User: The target is the carrier domain of the reducing polyketide synthase BOA6 from Botryotinia fuckeliana: DEVLGVMQKCFAKQLELILQADSGSIDESAPLTQLGIDSLIAVEIRSWFLKEAGVSLPVLKILGGAAAKDLCELACEEY

The starting design is a 91-residue minibinder: SNERKSYIKAARDIIKEFKVELAQNYEPNEESIEKIEQIIDVLEDVKEDLKEIKREEKDISEEEIEELNEIIKEIEELIEKFREKLKKLQQ

In silico complex, binder last:
């Protein structure tokens, strides 16, 4: 729970940087594809989780309709 | 079913977008090499995920199997092209 909350906060900040979005503007329950990520951004997201949490997330999940909260939940299960 | 269709669409988007990326000029530096290596790793992972879907999914149609085979073949070709690009950058 505490790990998940920290991860969600950190990832949301990373997404704000990647997408050049205002602080607090990311809908963590919206599919990432709806937020406008493409395949190169998905590679960056995979790399971020690998570097920060040591978890290799499937790009097909990142591009397949997962929301930011879904990825954080998956990463915590694998952490 | 719906998840499988989402994965197929994602794989097609990956192929389309990485074909555009393949056409880009890269400076022969460590950052470019790492980026291309990551792209190859991602393509290998996607290929294996699609092969697993083909092997494990029950009720998968013959049409979907043929579609997955086509996508896997395109991914293999793309991997080879990125490996060639990587080799040139390392020269």
């Amino acid at each position: 729970d505490e790990v998940l909350g920290v991860m969600q906060k950190c990832f949301a900040k990373q997404l704000e940087l990647i997408l050049q979005a205002d602080s607090g503007s990311i809908d963590e329950s919206a599919p990432l594809t709806q937020l406008g990520i493409d395949s190169l951004i998905a590679v960056e997201i995979r790399s971020w989780f690998l570097k920060e949490a040591g978890v290799s997330l499937p790009v097909l999940k990142i591009l397949g309709g997962a929301a930011a909260k879904d990825l954080c939940e998956l990463a915590c299960e694998e952490y | 079913s719906n998840e499988r269709k989402s994965y197929i669409k994602a794989a097609r988007d990956i192929i389309k977008e990485f074909k555009v990326e393949l056409a880009q000029n890269y400076e022969p530096n460590e950052e470019s090499i790492e980026k291309i290596e990551q792209i190859i790793d991602v393509l290998e992972d996607v290929k294996e995920d699609l092969k697993e879907i083909k092997r494990e999914e029950k009720d998968i149609s013959e049409e979907e199997i043929e579609e997955l085979n086509e996508i896997i073949k395109e991914i293999e070709e793309l991997i080879e092209k990125f490996r060639e690009k990587l080799k040139k950058l390392q020269q």

How does it sit?

Model: Two binder helices face the target. From helix 1, Tyr7, Ala10 and Ile14 cover target Leu60 and Leu63, while Glu17, Phe18 and Glu21 meet target Ser39, Leu40 and Val43. From helix 2, Val42, Val46 and Leu50 add nonpolar packing, and Asp45 pairs with target Arg46. All structures and effects here come from a prediction model's assessment of the interface, not from measurement.

User: Binder Asp41, in helix 2, grazes target Arg46. Is D41Q worth it?

Model: Probably not; predicted binding falls sharply. Glutamine still only grazes the arginine, and binder Phe18 and Glu21 lose packing contacts. Removing negative charge may matter, but that is uncertain.

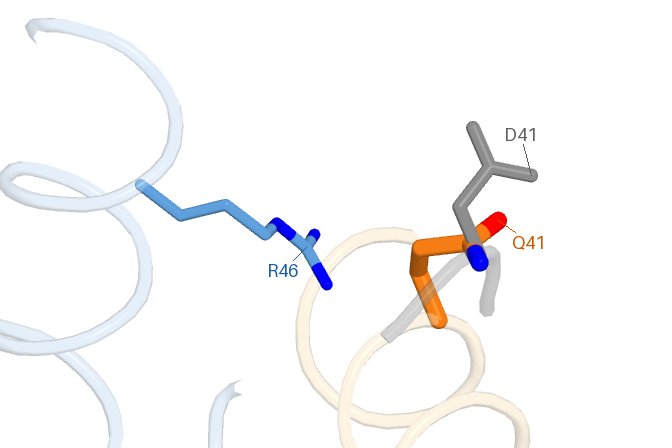
D41Q beside target Arg46, with the old side chain gray, the new one orange and target residues blue. In every panel, a dashed line is a polar contact in that particular model; some don't hold up in repeat predictions, and the text doesn't count them.

User: Binder Phe18 rests on target Ser39, Leu40 and Val43; binder Asp49 skims target Pro58 and Leu60. Is F18H with D49S better, worse or a tie?

Model: Better, as predicted, and this becomes the parent sequence. His18 hydrogen-bonds to target Ser39, Ser49 settles against target Leu60, and binder Asp41 gains a salt bridge to target Arg46. Either swap could be responsible.

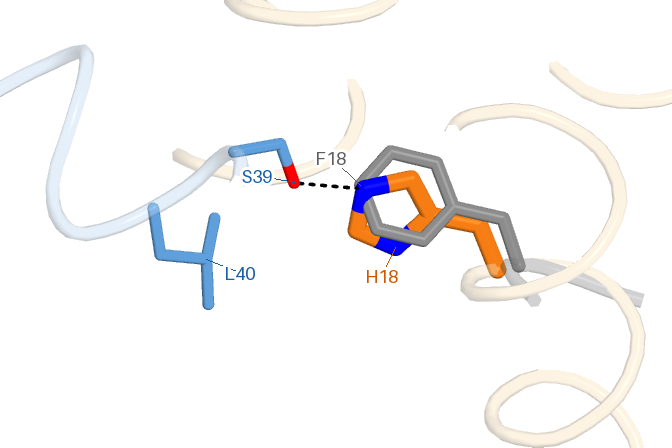
F18H near target Ser39 and Leu40, with the old binder overlaid on the new pose.

User: Binder Val42 now leans on target Ser39. Does V42A improve on the parent sequence?

Model: Yes, predicted binding improves, and the swap is kept. Ala42 contacts target Val43, while binder Glu17, His18 and Glu21 gain contacts with target Ser39 and Leu40. The smaller side chain may let helix 1 seat better.

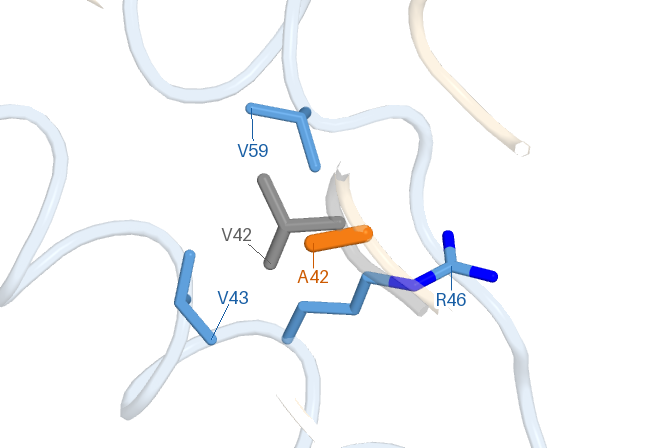
V42A near target Val43, Arg46 and Val59, with the old binder overlaid on the new pose.

User: Binder Ser6 hydrogen-bonds to the backbone of target Gly64, binder Glu37 has no steady partner, and Asp41 has its salt bridge. Do S6N, E37K and D41A enhance binding?

Model: No, it is predicted to be greatly diminished. Asn6 and Ala41 hardly reach their former partners, and Lys37 finds none. Losing two polar links is a plausible cause, though no swap is isolated.

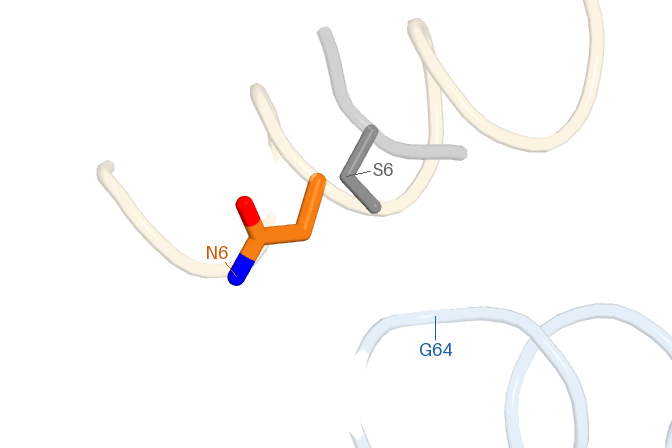
S6N beside target Gly64.

User: Binder Ala10 sits on target Leu63, and binder Gln38 on target Ser47. Are A10S and Q38R worth making?

Model: Probably not; a large drop is predicted. Ser10 bonds to target Leu63's backbone and Arg38 pairs with target Glu44, but binder Glu17 loses its hydrogen bonds to target Ser39. The new links apparently don't compensate.

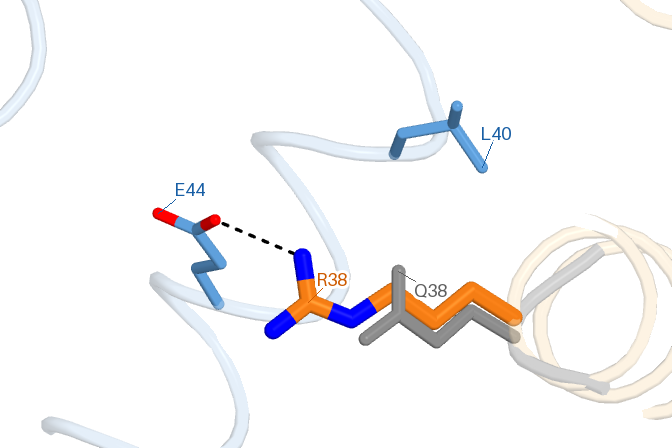
Q38R near target Leu40 and Glu44, with the old binder overlaid on the new pose.

User: Binder Glu17 bonds to target Ser39, close to the like charge of target Asp38. Binder Ala42 touches target Val43, and binder Val46 touches target Val59 and Leu60. How would you tag E17Q, A42F and V46A together?

Model: A predicted tie, so the parent sequence stays. Gln17 keeps the hydrogen bonds, Phe42 spreads from target Ser39 to Val59, and Ala46 loses target Leu60. Gains and losses may cancel.

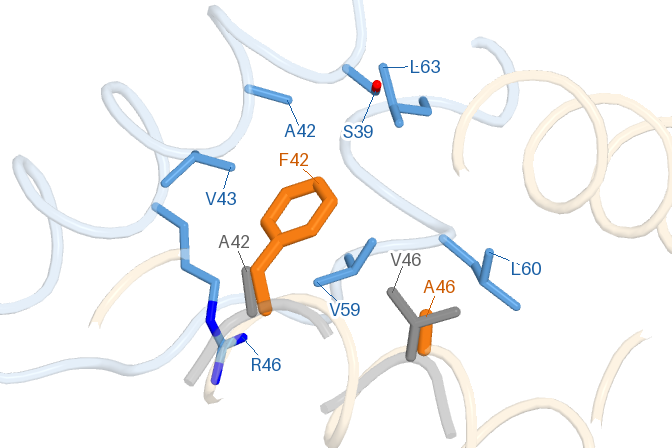
A42F and V46A among target Ser39, Ala42, Val43, Arg46, Val59, Leu60 and Leu63.

User: Binder Gln38 lies against target Ser47, and binder Leu50 against target Leu60. Do Q38L and L50I improve binding?

Model: No, predicted binding is on a par. Both replacements keep the same partners, suggesting some latitude at these helix 2 positions.

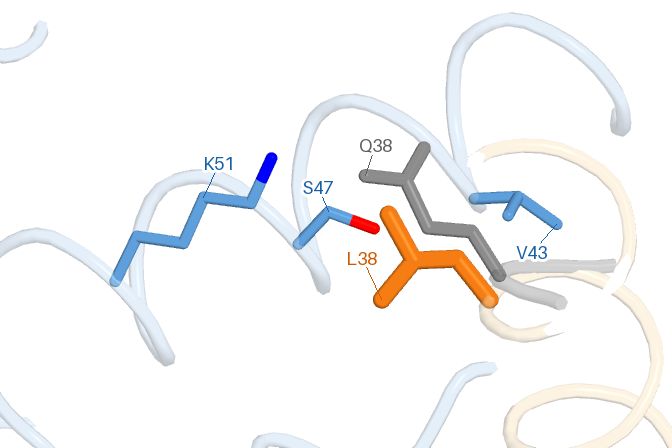
Q38L near target Val43, Ser47 and Lys51.

User: Binder Ala11 brushes target Leu60, binder His18 contacts target Ser39 and Leu40, and binder Ala42 meets target Val43. Is binding enhanced by A11I, H18W and A42L?

Model: No, it is predicted to be far weaker, and the model cannot place the binder reliably. Enlarging three side chains at once may crowd the interface, but no contacts are available to show it.

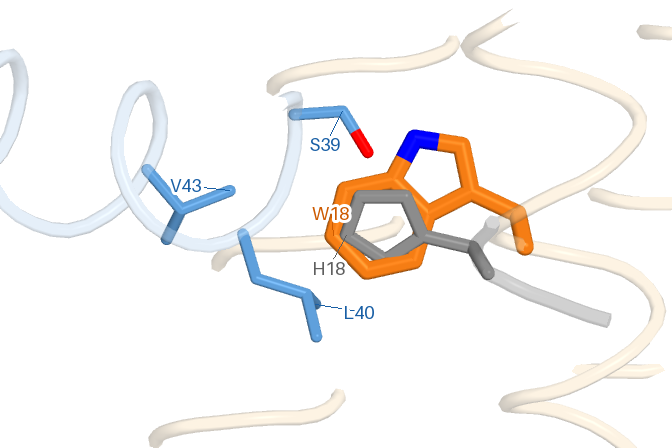
H18W near target Ser39, Leu40 and Val43.

User: Binder Glu17 bonds to target Ser39 despite nearby target Asp38. Is E17Q alone worthwhile?

Model: Probably not; binding is predicted to fall. Gln17 makes no lasting target contact here, although it kept those bonds in the earlier combination. Removing the like charge seems to bring no benefit by itself.

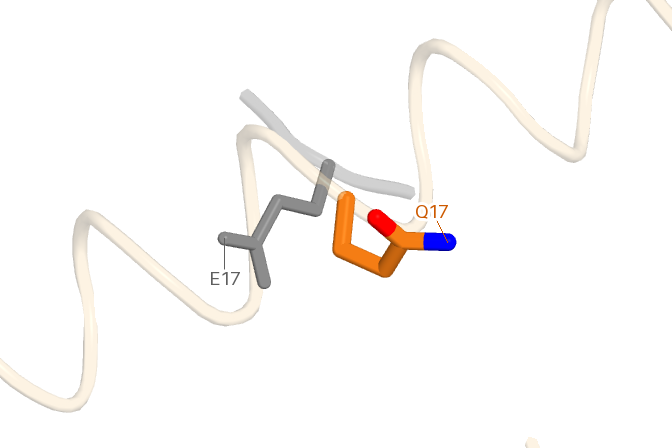
E17Q, with the old binder overlaid on the new pose and no target residue near enough to draw.

User: Binder Ile14 touches target Ser39 and Leu63, Glu17 has those same bonds, and binder Glu34 pairs with target Lys51. Better, worse or tie for I14L, E17Q and E34R?

Model: Worse, by prediction. Leu14 loses target Leu63, Gln17 only skims target Ser39, and Arg34 has no stable partner. Since E17Q alone also fares worse, the other swaps' share is unclear.

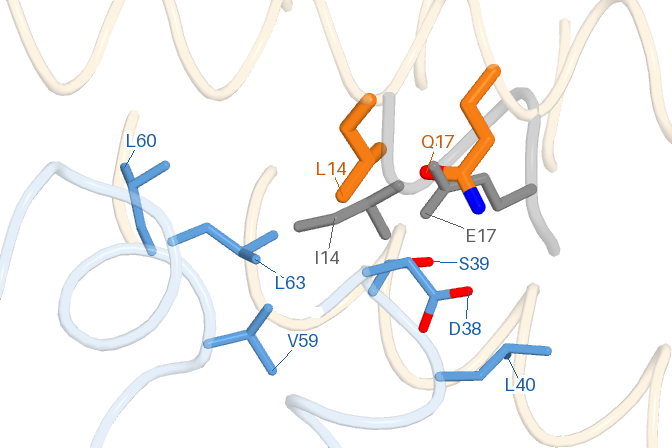
I14L and E17Q near target Asp38, Ser39, Leu40, Val59, Leu60 and Leu63.

User: Binder Tyr7, early in helix 1, covers target Leu60 and Gly64. Does Y7E improve binding?

Model: No, predicted binding declines. Glu7 still touches target Leu60 and pairs with target Lys61, but the Gly64 contact goes, as do binder Glu17's hydrogen bonds. An exposed salt bridge seems a poor trade for the ring's coverage.

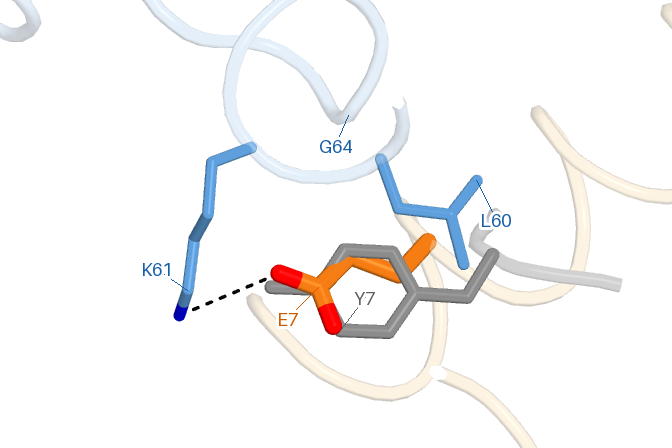
Y7E near target Leu60, Lys61 and Gly64.

User: Binder Ile14 spans target Ser39 and Leu63. Is binding enhanced by I14T?

Model: No, it is diminished in the prediction. Threonine scarcely reaches either residue, and binder Glu17, His18 and Glu21 lose contacts. A smaller, more polar side chain probably underfills this spot.

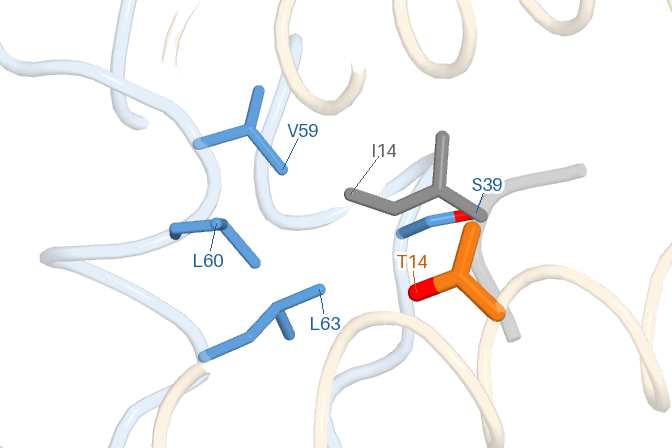
I14T near target Ser39, Val59, Leu60 and Leu63.

User: Binder Glu21 lies on target Leu40. Binder Asp45 pairs with target Arg46 and bonds to target Val59's backbone. Are E21S and D45Y worth trying?

Model: Probably not; predicted binding drops steeply. Ser21 loses its contact. Tyr45 lies across target Val43, Arg46 and Val59 and hydrogen-bonds to the arginine, but gives up the salt bridge and backbone bond. Either swap could account for the drop.

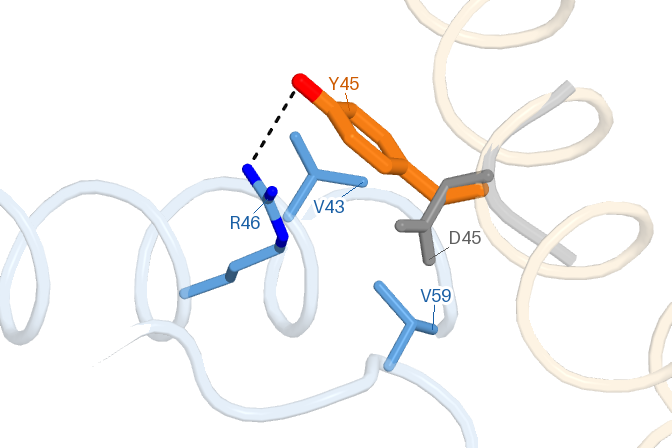
D45Y near target Val43, Arg46 and Val59, with the old binder overlaid on the new pose.

User: Binder Glu34 pairs with target Lys51, Asp45 holds those two polar links, and binder Ser49 touches target Leu60. What tag do E34D, D45L and S49Q get?

Model: Much worse, the model predicts, and the binder shifts. Asp34 loses its partner, Leu45 offers only packing, and Gln49 bonds to the backbone of target Val59 and Leu60. Both designs replacing Asp45 suffer, which suggests it matters without isolating it.

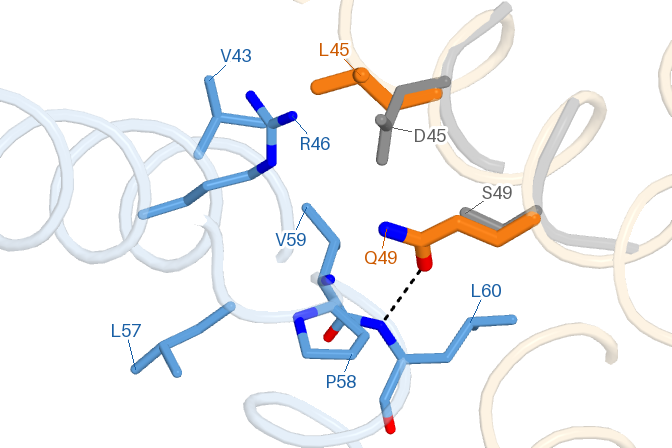
D45L and S49Q near target Val43, Arg46 and Leu57 through Leu60, with the old binder overlaid on the new pose.

User: Binder Asp41 forms a salt bridge with target Arg46. Does D41S improve on the parent sequence?

Model: No, predicted binding is about level. Ser41 hydrogen-bonds to the arginine, though binder Asp45 loses its own salt bridge. Charge at 41 therefore looks dispensable; reaching the arginine with a polar group, which glutamine and alanine failed to do, may suffice.

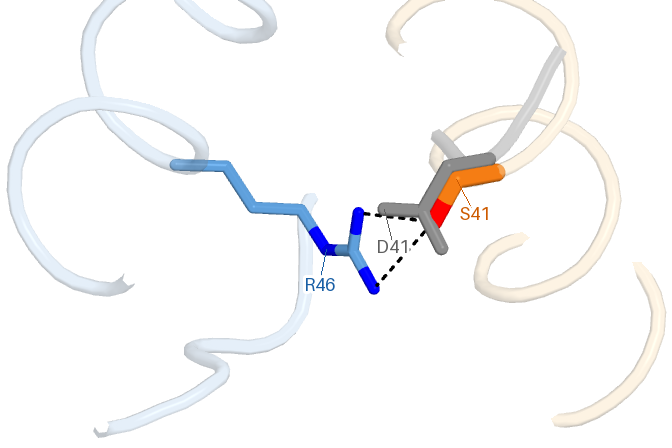
D41S beside target Arg46.

User: Binder Ile14 touches target Ser39 and Leu63, binder His18 touches target Ser39 and Leu40, and binder Lys54 has no steady contact. Do I14F, H18L and K54L enhance binding?

Model: Yes, predicted binding is enhanced, making this the parent sequence. Phe14 keeps both contacts and adds target Val43 and Val59. Leu18 only brushes target Leu40, and Leu54 stays unengaged. The ring filling a nonpolar patch is the likeliest reason, though it isn't tested alone.

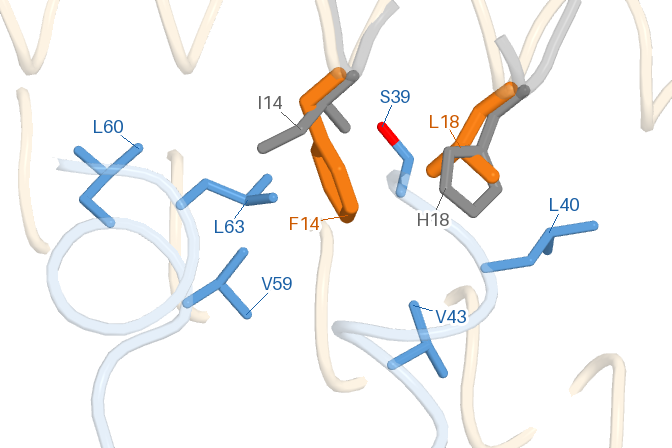
I14F and H18L among target Ser39, Leu40, Val43, Val59, Leu60 and Leu63.

User: Binder Glu17 still bonds to target Ser39, binder Lys35 grazes target Leu40, and Glu63, in binder helix 3, has no regular partner. Are E17Q, K35Q and E63K worth it?

Model: Not for binding; no change is expected, so they aren't kept. All three positions keep their previous roles. Glutamine at 17 seems tolerable when the Ser39 bonds survive.

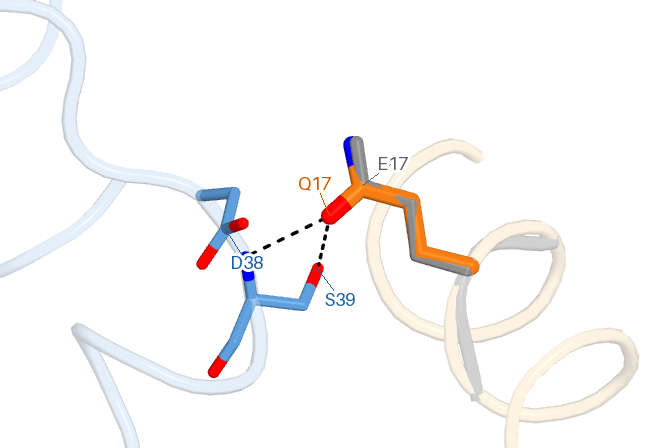
E17Q near target Asp38 and Ser39.

User: Which design is best overall, and what does this target want?

Model: The best carries I14F, F18L, V42A, D49S and K54L, with a confidently modelled interface and far better predicted binding than the start: SNERKSYIKAARDFIKELKVELAQNYEPNEESIEKIEQIIDALEDVKESLKEILREEKDISEEEIEELNEIIKEIEELIEKFREKLKKLQQ

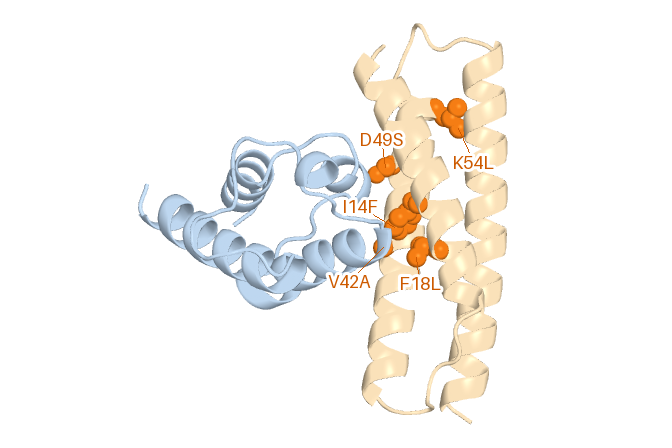
The final complex, with the target pale blue, the binder pale orange and side chains changed from the start as orange spheres.

The predictions favor nonpolar coverage of target Val43, Val59, Leu60 and Leu63. On the binder, that means aromatic rings at 7 and 14, small residues at 10, 42 and 49, and aliphatic ones at 46 and 50. Around this patch, they favor Glu17 bonding to target Ser39, Glu21 against target Leu40, Ser6 bonding to target Gly64's backbone, and Asp45 linking target Arg46 with the Val59 backbone, supported by aspartate or serine at 41.

They disfavor a small polar residue at 14, glutamate at 7, glutamine at 41 and enlarging 11, 18 and 42 together. Replacing Asp45 with a bulky uncharged residue also looks risky, although that evidence comes only from combined swaps.